Engineer: The target is a STAS/SEC14 domain-containing protein from Hymenobacter.

Target sequence: MSSAPEVVSYENEAGSLYSLPAGYLHLVWQTGPPRPEKAMREVFEQALQLLQQTGYPRLLTDHRQLTTYGDDVVGWLLADWLPRVVPTRLLQRVALMGSSRLTVRLQADYLFREAGARYGLQSRCFGTGNMPEALTWLLSPP

Starting minibinder: HMTEEEVERQAEKAVKRLKRIARLHYGPGTEVSDELEAEYRDWARRMLRSGKGELLAAIIEFHEAQ

Here is the predicted structure of the unmutated complex.
């Protein structure tokens, strides 16, 4: 339960990005515009900068309010963003809070399986009510 | 660019495959609502109109192989 505002590192119409003292980044996606792909790419570019600045290689990405990835975000992540953050070891572990939207879940499942297969990213998906379990796993020792 | 006629043909094929995938996730007797089907169709149309038909197919094929 959030009882006080967290300090946001970046925010736009697609989502909000935070750095948490426990040693991880927290990315909260929200119901965005009908065509969110540019805004989502901006959040990911800011996340890359924050990974570099903090050295925290662990990300919680919250898709519970995400209704669409947009048309080319998954392809762009696999071809451009992930190669910049995973082989470089800037990003090593992702916990995903799953969307209620099946099209988002299908895309996210494909994305993270491919990220693991292509680049070695460790990831795990958690159900809507399992935030404590997701954080326990995300912050657990290597 | 695909023509709109081609987009509609390919979107209908994709929707049929996505409905089957939805039933695999929730059980073989599961009814796919009109709302969910419209969501699938809109997504497939957007992917096809933006030149991402190969990515759409790859995502569908990945889930069909599960």
């Amino acid at each position: 339960m959030s009882s006080a505002p967290e300090v946001v590192s970046y925010e736009n119409e697609a989502g909000s990005l935070y750095s948490l003292p426990a040693g991880y980044l927290h990315l909260v996606w929200q119901t965005g515009p009908p065509r969110p792909e540019k805004a989502m790419r901006e959040v990911f570019e800011q996340a890359l900068q924050l990974l570099q600045q903090t050295g925290y290689p662990r990300l919680l990405t919250d898709h519970r309010q995400l209704t669409t990835y947009g048309d080319d975000v998954v392809g762009w992540l696999l071809a451009d963003w992930l190669p910049r953050v995973v082989p470089t070891r800037l990003l090593q572990r992702v916990a995903l809070m799953g969307s209620s939207r099946l099209t988002v879940r299908l895309q996210a499942d494909y994305l993270f399986r491919e990220a693991g297969a292509r680049y070695g990213l460790q990831s795990r998906c958690f159900g809507t009510g399992n935030m404590p379990e997701a954080l326990t796993w995300l912050l657990s020792p290597p | 660019h695909m023509t709109e006629e081609e987009v509609e043909r390919q979107a209908e094929k994709a929707v049929k495959r996505l409905k089957r995938i939805a039933r695999l996730h929730y059980g073989p007797g599961t009814e796919v609502s009109d709302e969910l089907e419209a969501e699938y169709r809109d997504w497939a149309r957007r992917m096809l109109r933006s030149g991402k038909g190969e990515l759409l197919a790859a995502i569908i094929e990945f889930h069909e192989a599960q």

Analyst: The structures and outcomes here are all model predictions, untested by experiment.

Engineer: In the first round, do the binder replacements H25Y, W43K and L55F leave binding intact?

Analyst: No, predicted binding is severely impaired, and no reliable complex emerges. Originally, H25 grazes target L106, W43 rests against target T103 and Q107, and L55 meets target V74. Trading a broad aromatic ring for charged lysine could be costly, but the three effects can't be separated. The starting sequence remains the working design.

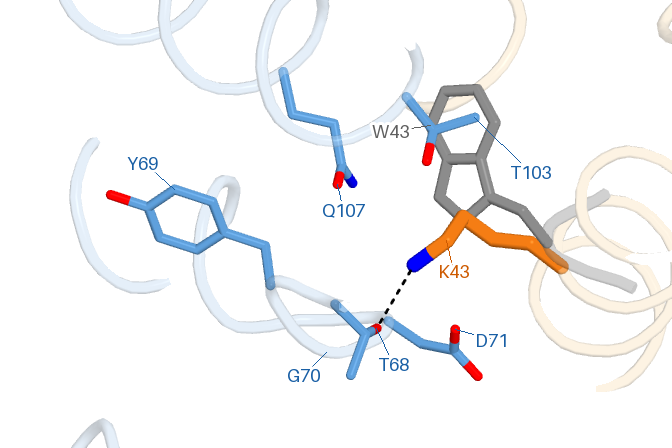
W43K near target D71, T103 and Q107, with the old side chain gray, the new one orange and target residues blue. Only one of the repeated predictions is pictured each time, with dashes for its possible hydrogen bonds; the text goes by what most predictions agree on, which may be fewer bonds.

Engineer: How does Y26F alone compare with the working design?

Analyst: It is predicted to bind about as well, and isn't kept. Tyrosine brushes target L102 and R105, while phenylalanine brushes only L102. The hydroxyl seems dispensable here.

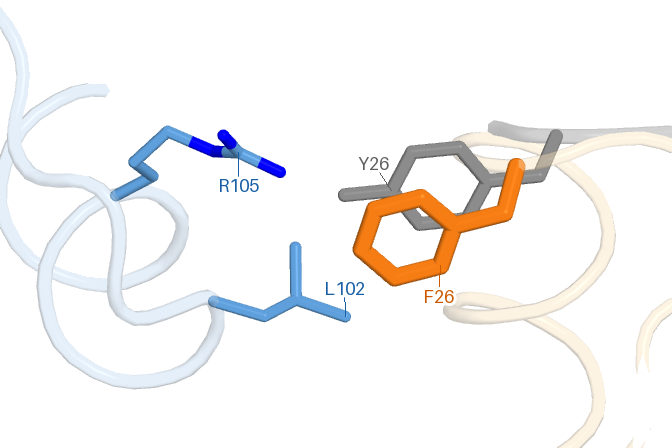
Y26F beside target L102 and R105.

Engineer: Quick check on A58M: gain, loss or wash?

Analyst: A predicted wash, so A58 stays. Both side chains touch target Y110 from the binder's third helix. Methionine apparently fits, but its extra length finds no new partner.

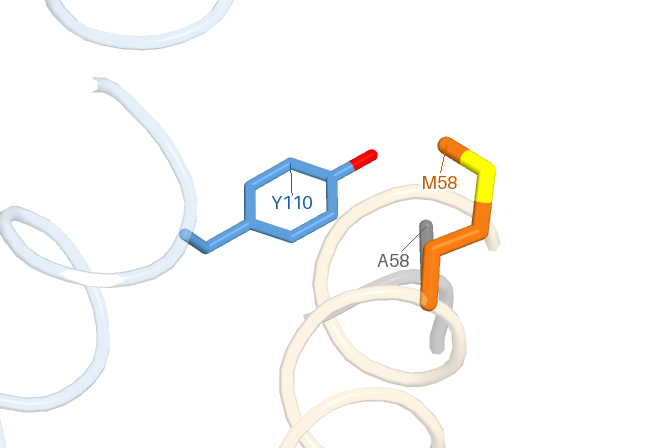
A58M beside target Y110.

Engineer: Do A22M, E39Q and F62Y leave binding intact?

Analyst: Yes, essentially untouched in the model. M22 sits more fully against target L102 than alanine does, Q39 touches target R101 without glutamate's salt bridge, and Y62 keeps the ring against target D109, Y110 and R113. Binder W43 and S50 gain hydrogen bonds, while binder R46 loses its salt bridge to target D71. Gains and losses may cancel, and nothing is kept.

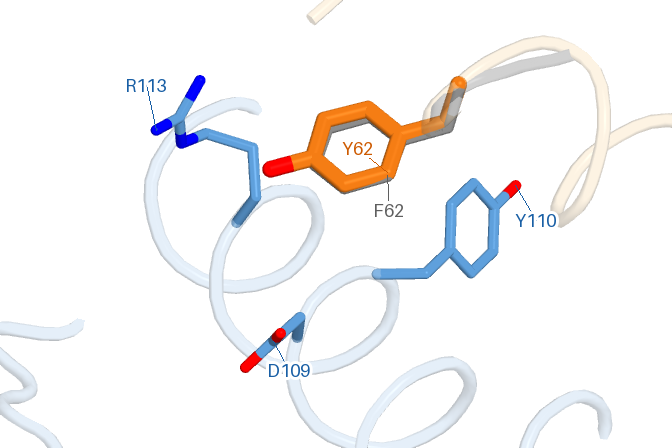
F62Y with target D109, Y110 and R113.

Engineer: How does the L55S variant bind?

Analyst: Far more weakly, by prediction, with no dependable placement on the target. Leucine lies against target V74, and small, polar serine probably can't supply that hydrophobic contact or support the binder's own helix packing. L55 stays.

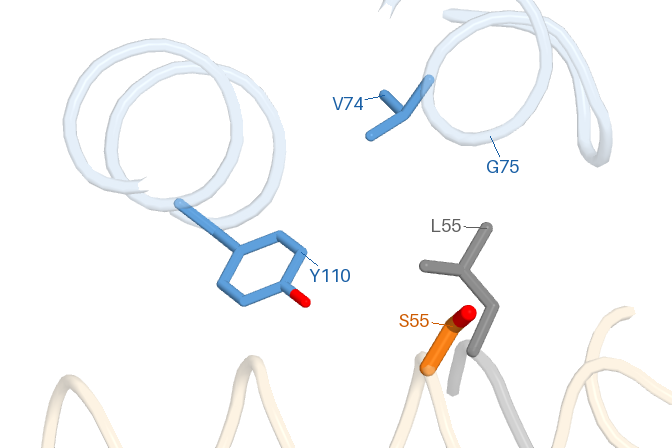
L55S near target V74, G75 and Y110.

Engineer: And I59L: gain, loss or wash?

Analyst: A large predicted loss, so I59 stays. Isoleucine touches target L106 and Y110, whereas leucine reaches only Y110. Binder A58 and F62 also lose Y110, and binder H63 loses its hydrogen bond to the target's L106 backbone, despite new contacts on the other helices. Moving the side chain's branch point seems enough to unseat the third helix.

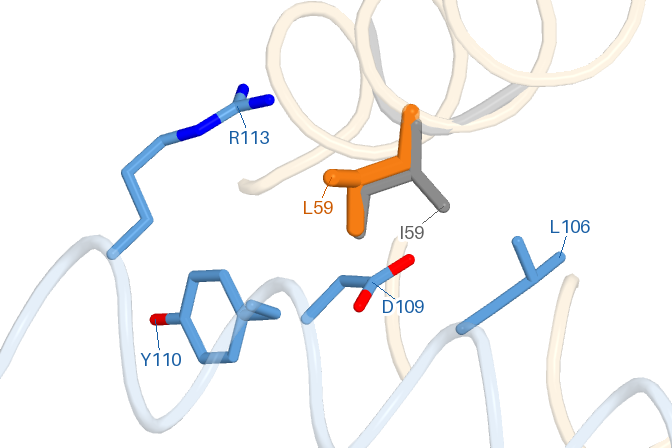
I59L with target L106, D109, Y110 and R113, the old binder overlaid on the new pose.

Engineer: Does I21L leave binding intact?

Analyst: Yes, and it improves predicted binding, so it enters the working design. Both residues touch target L106 from the first helix, so the contacts don't explain the gain. Leucine's greater preference for helices may contribute.

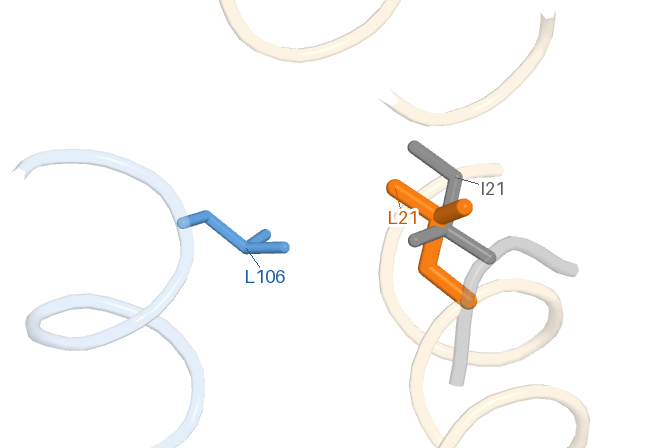
I21L beside target L106.

Engineer: How does binding compare with H25Q, Y26F and L36D added?

Analyst: It is predicted to be tighter, and all three carry forward. Q25 touches target L102 and L106, where histidine reaches only L102. F26 gives up the hydrogen bond that tyrosine now makes to the target's S100 backbone, but lies against L102 and R105. Binder L18 also gains L102, while position 36 has no lasting contact either way. Broader coverage of the target's leucines may help, though no single replacement can claim the credit.

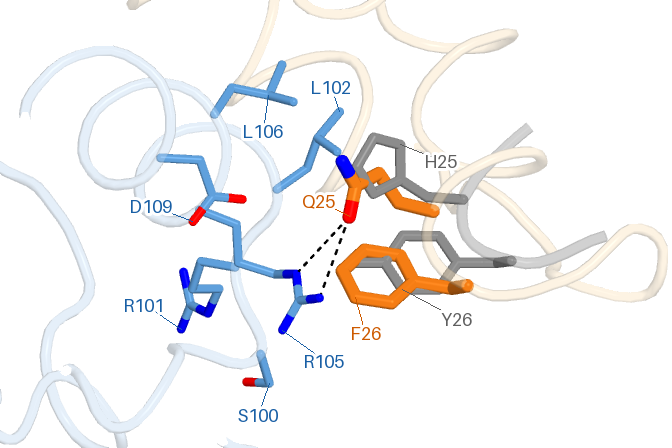
Y26F and H25Q with target S100, L102, R105 and L106.

Engineer: Gain, loss or wash for R46D, I59L and H63D?

Analyst: A large loss in the model, and none is kept. D46 forfeits arginine's salt bridge to target D71. D63 loses histidine's contacts with target L106 and D109, including the backbone hydrogen bond. L59 touches target Y110 and Q107 but leaves L106. Aspartates probably suit these acidic surroundings poorly, although I59L was already damaging alone.

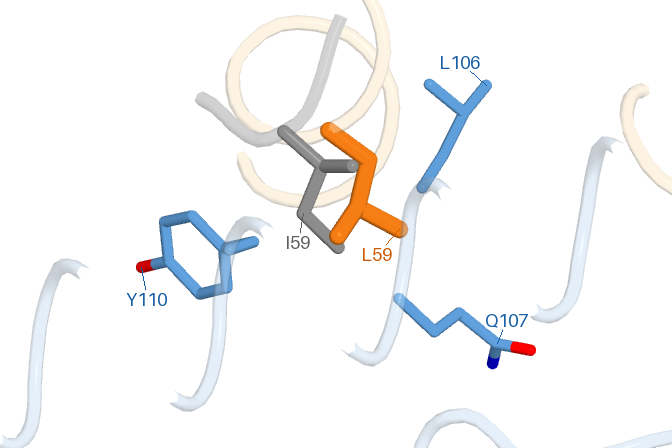
I59L with target L106, Q107 and Y110.

Engineer: Do K52N, A57E and H63N leave binding intact?

Analyst: Yes, and predicted binding improves, so all three join the working design. K52 only skims target D72, whereas N52 hydrogen-bonds to the target's D71 backbone. N63 lets go of target D109 but preserves histidine's hydrogen bond to the L106 backbone. Position 57 has no regular partner before or after. Binder L21, I59 and F62 gain contacts too, so the benefit may be shared.

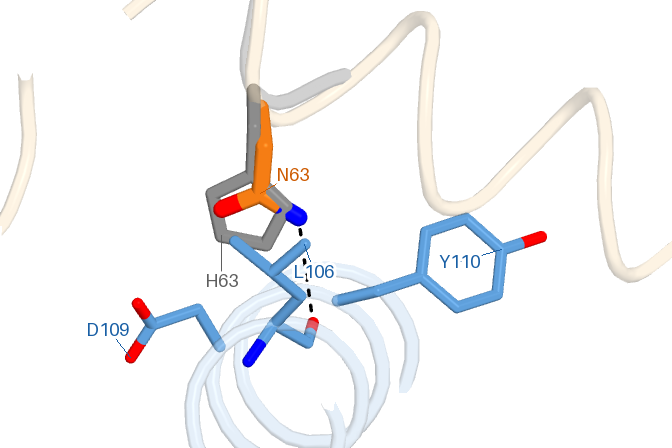
H63N with target L106, D109 and Y110.

Engineer: How does a variant with F26R, M47A and A58Y bind?

Analyst: Much more weakly, by prediction, and it has no trustworthy pose, so it is dropped. Beforehand, F26 touches target L102 and R105, M47 touches target D71, and A58 touches target Y110. Arginine might repel R105, and tyrosine might crowd a spot that accepts flexible methionine, but neither idea is isolated.

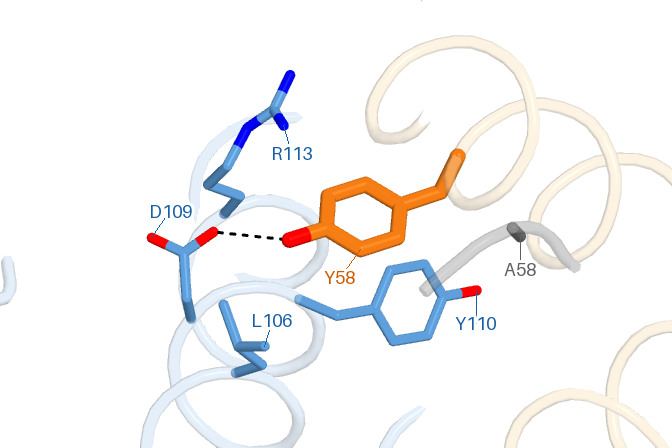
A58Y near target L106, D109, Y110 and R113.

Engineer: Gain, loss or wash with F26N, S50Q and L55K?

Analyst: A large predicted loss, leaving the working design unchanged. N26 hydrogen-bonds to target R105 but abandons L102. Q50 keeps serine's hydrogen bond to target D71. K55 forms a salt bridge with target D72 in place of leucine's contact, which is now with Y110. The new polar bonds apparently don't repay the lost hydrophobic packing, which fits the L55S result.

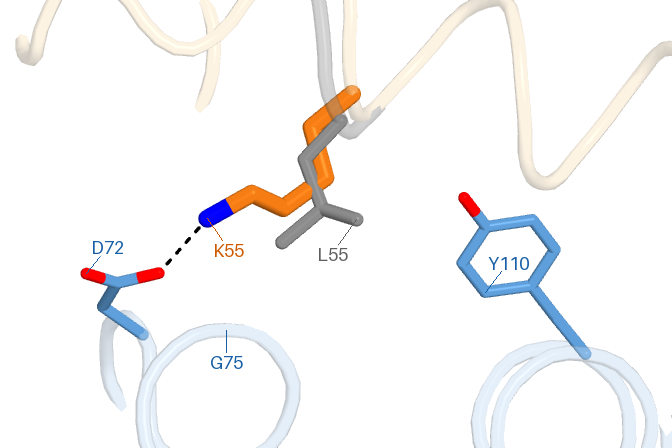
L55K with target D72, G75 and Y110.

Engineer: Does M47N leave binding intact?

Analyst: Yes, the prediction hardly moves, and M47 stays. Asparagine loses methionine's contact with target D71. Binder N52 shifts its hydrogen bond to target D72, and binder Q66 gains one to target R113. The methionine contact seems minor or readily compensated.

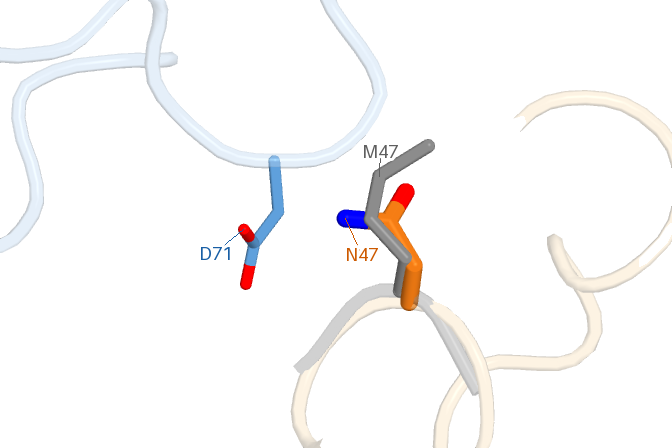
M47N beside target D71.

Engineer: How does the reversion N63H compare?

Analyst: It is expected to bind much like the working design, which keeps N63. Both residues hydrogen-bond to the target's L106 backbone. Histidine also touches target D109, while binder F62 loses that contact. Either donor seems to serve, suggesting that the earlier gain owed more to K52N or A57E than to H63N.

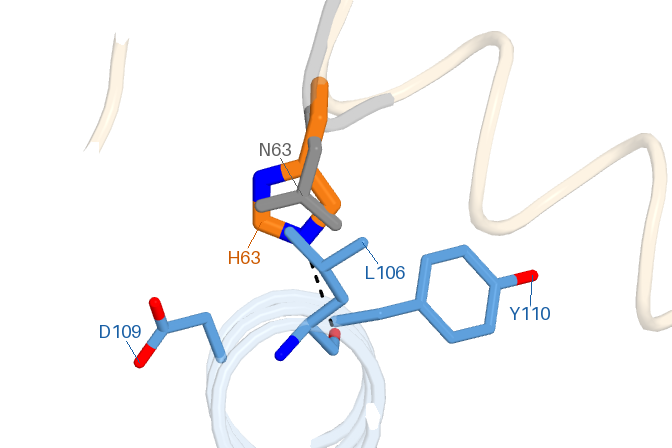
N63H with target L106, D109 and Y110.

Engineer: What about L21A, D36L and N52Q: gain, loss or wash?

Analyst: A large computed loss, so none is kept. A21 no longer reaches target L106, and binder L18 and Q25 both lose target L102. L36 gains L102, while Q52 retains the hydrogen bond to the target's D71 backbone and adds contact with D72. Weakened packing along the first helix is a plausible cause, though not an isolated one.

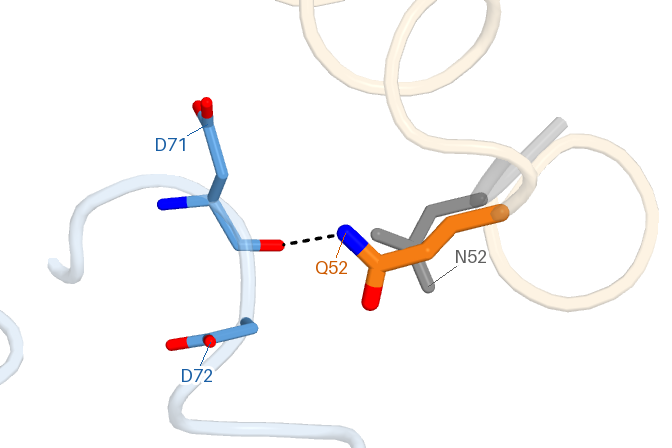
N52Q with target D71 and D72.

Engineer: Do L18F, F62M and N63E leave binding intact?

Analyst: No, they badly impair predicted binding and are discarded. F18 extends from target L102 to L106, but M62 loses target D109 while retaining Y110 and R113. E63 can't donate the hydrogen bond to the target's L106 backbone, and brings negative charge close to D109. Repulsion may contribute, as both combinations with an acid at binder position 63 fare poorly.

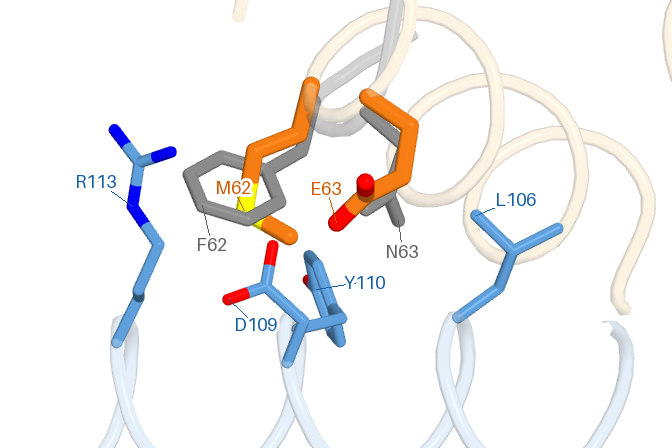
F62M and N63E with target L106, D109, Y110 and R113.

Engineer: How does L18I bind by comparison?

Analyst: About equally in the model, so L18 stays. Leucine rests against target L102, while isoleucine only grazes L102 and L106. This position seems less particular about branching than position 59.

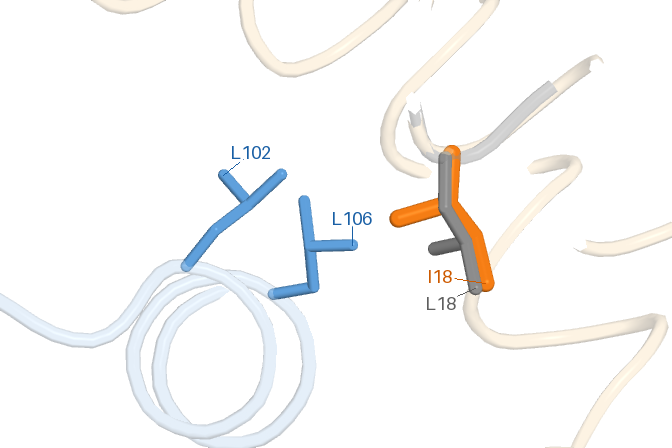
L18I beside target L102 and L106.

Engineer: Gain, loss or wash for L21I, F26Y and N63F?

Analyst: A predicted loss, and they aren't adopted. I21 still touches target L106, and Y26 adds a hydrogen bond to target R105. F63 spreads over target L106, D109 and Y110 but gives up the backbone hydrogen bond. Binder L18 and Q25 also lose target L102. The missing bond and the reversal of the helpful I21L may both matter.

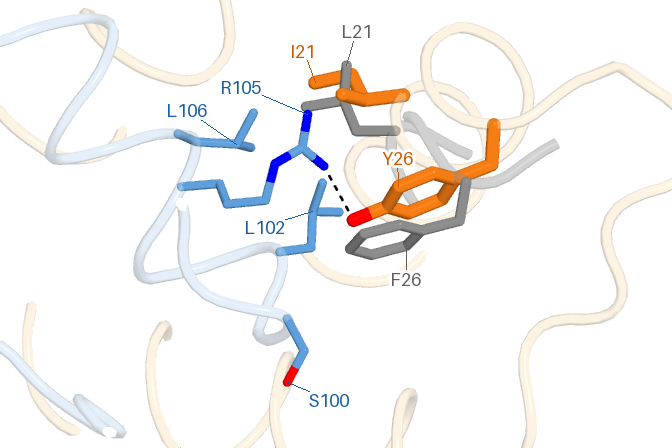
F26Y and L21I with target S100, L102, R105 and L106.

Engineer: Which design is best overall?

Analyst: The working design with I21L, H25Q, Y26F, L36D, K52N, A57E and H63N. It is predicted to bind far better than the start, with a confidently modelled interface.

Final sequence: HMTEEEVERQAEKAVKRLKRLARLQFGPGTEVSDEDEAEYRDWARRMLRSGNGELLEAIIEFNEAQ

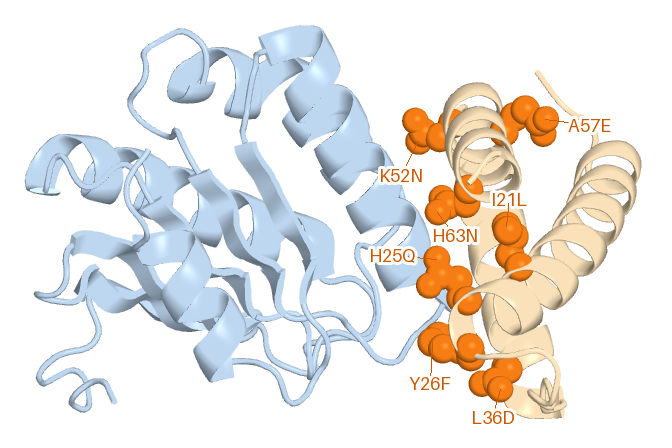
The final complex, with the target pale blue, the binder pale orange and side chains that differ from the start as orange spheres.

Engineer: What does this target want from a binder?

Analyst: The predictions favor hydrophobic coverage of the target helix bearing L102, L106 and Y110. Binder L18, L21, A22, Q25 and F26 cover the leucines, Y40 and W43 span T103 and its neighbors, and L55, A58, I59 and F62 surround Y110. The clearest preferences, from single replacements, are leucine over isoleucine at binder position 21, isoleucine over leucine at 59, and leucine over serine at 55. Aromatic rings appear to suit 26, 43 and 62, though that evidence comes largely from combinations.

Around this patch, the models favor a hydrogen-bond donor, asparagine or histidine, at binder position 63 for the target's L106 backbone. Binder S50 and N52 supply polar contacts at target D71, and binder E39 pairs with target R101. Binder positions 18, 47 and 58 each tolerate the one replacement tried there alone.

The predictions argue against shrinking binder position 21, placing acids near target D71 or D109, and exchanging hydrophobic packing for a new hydrogen bond or salt bridge.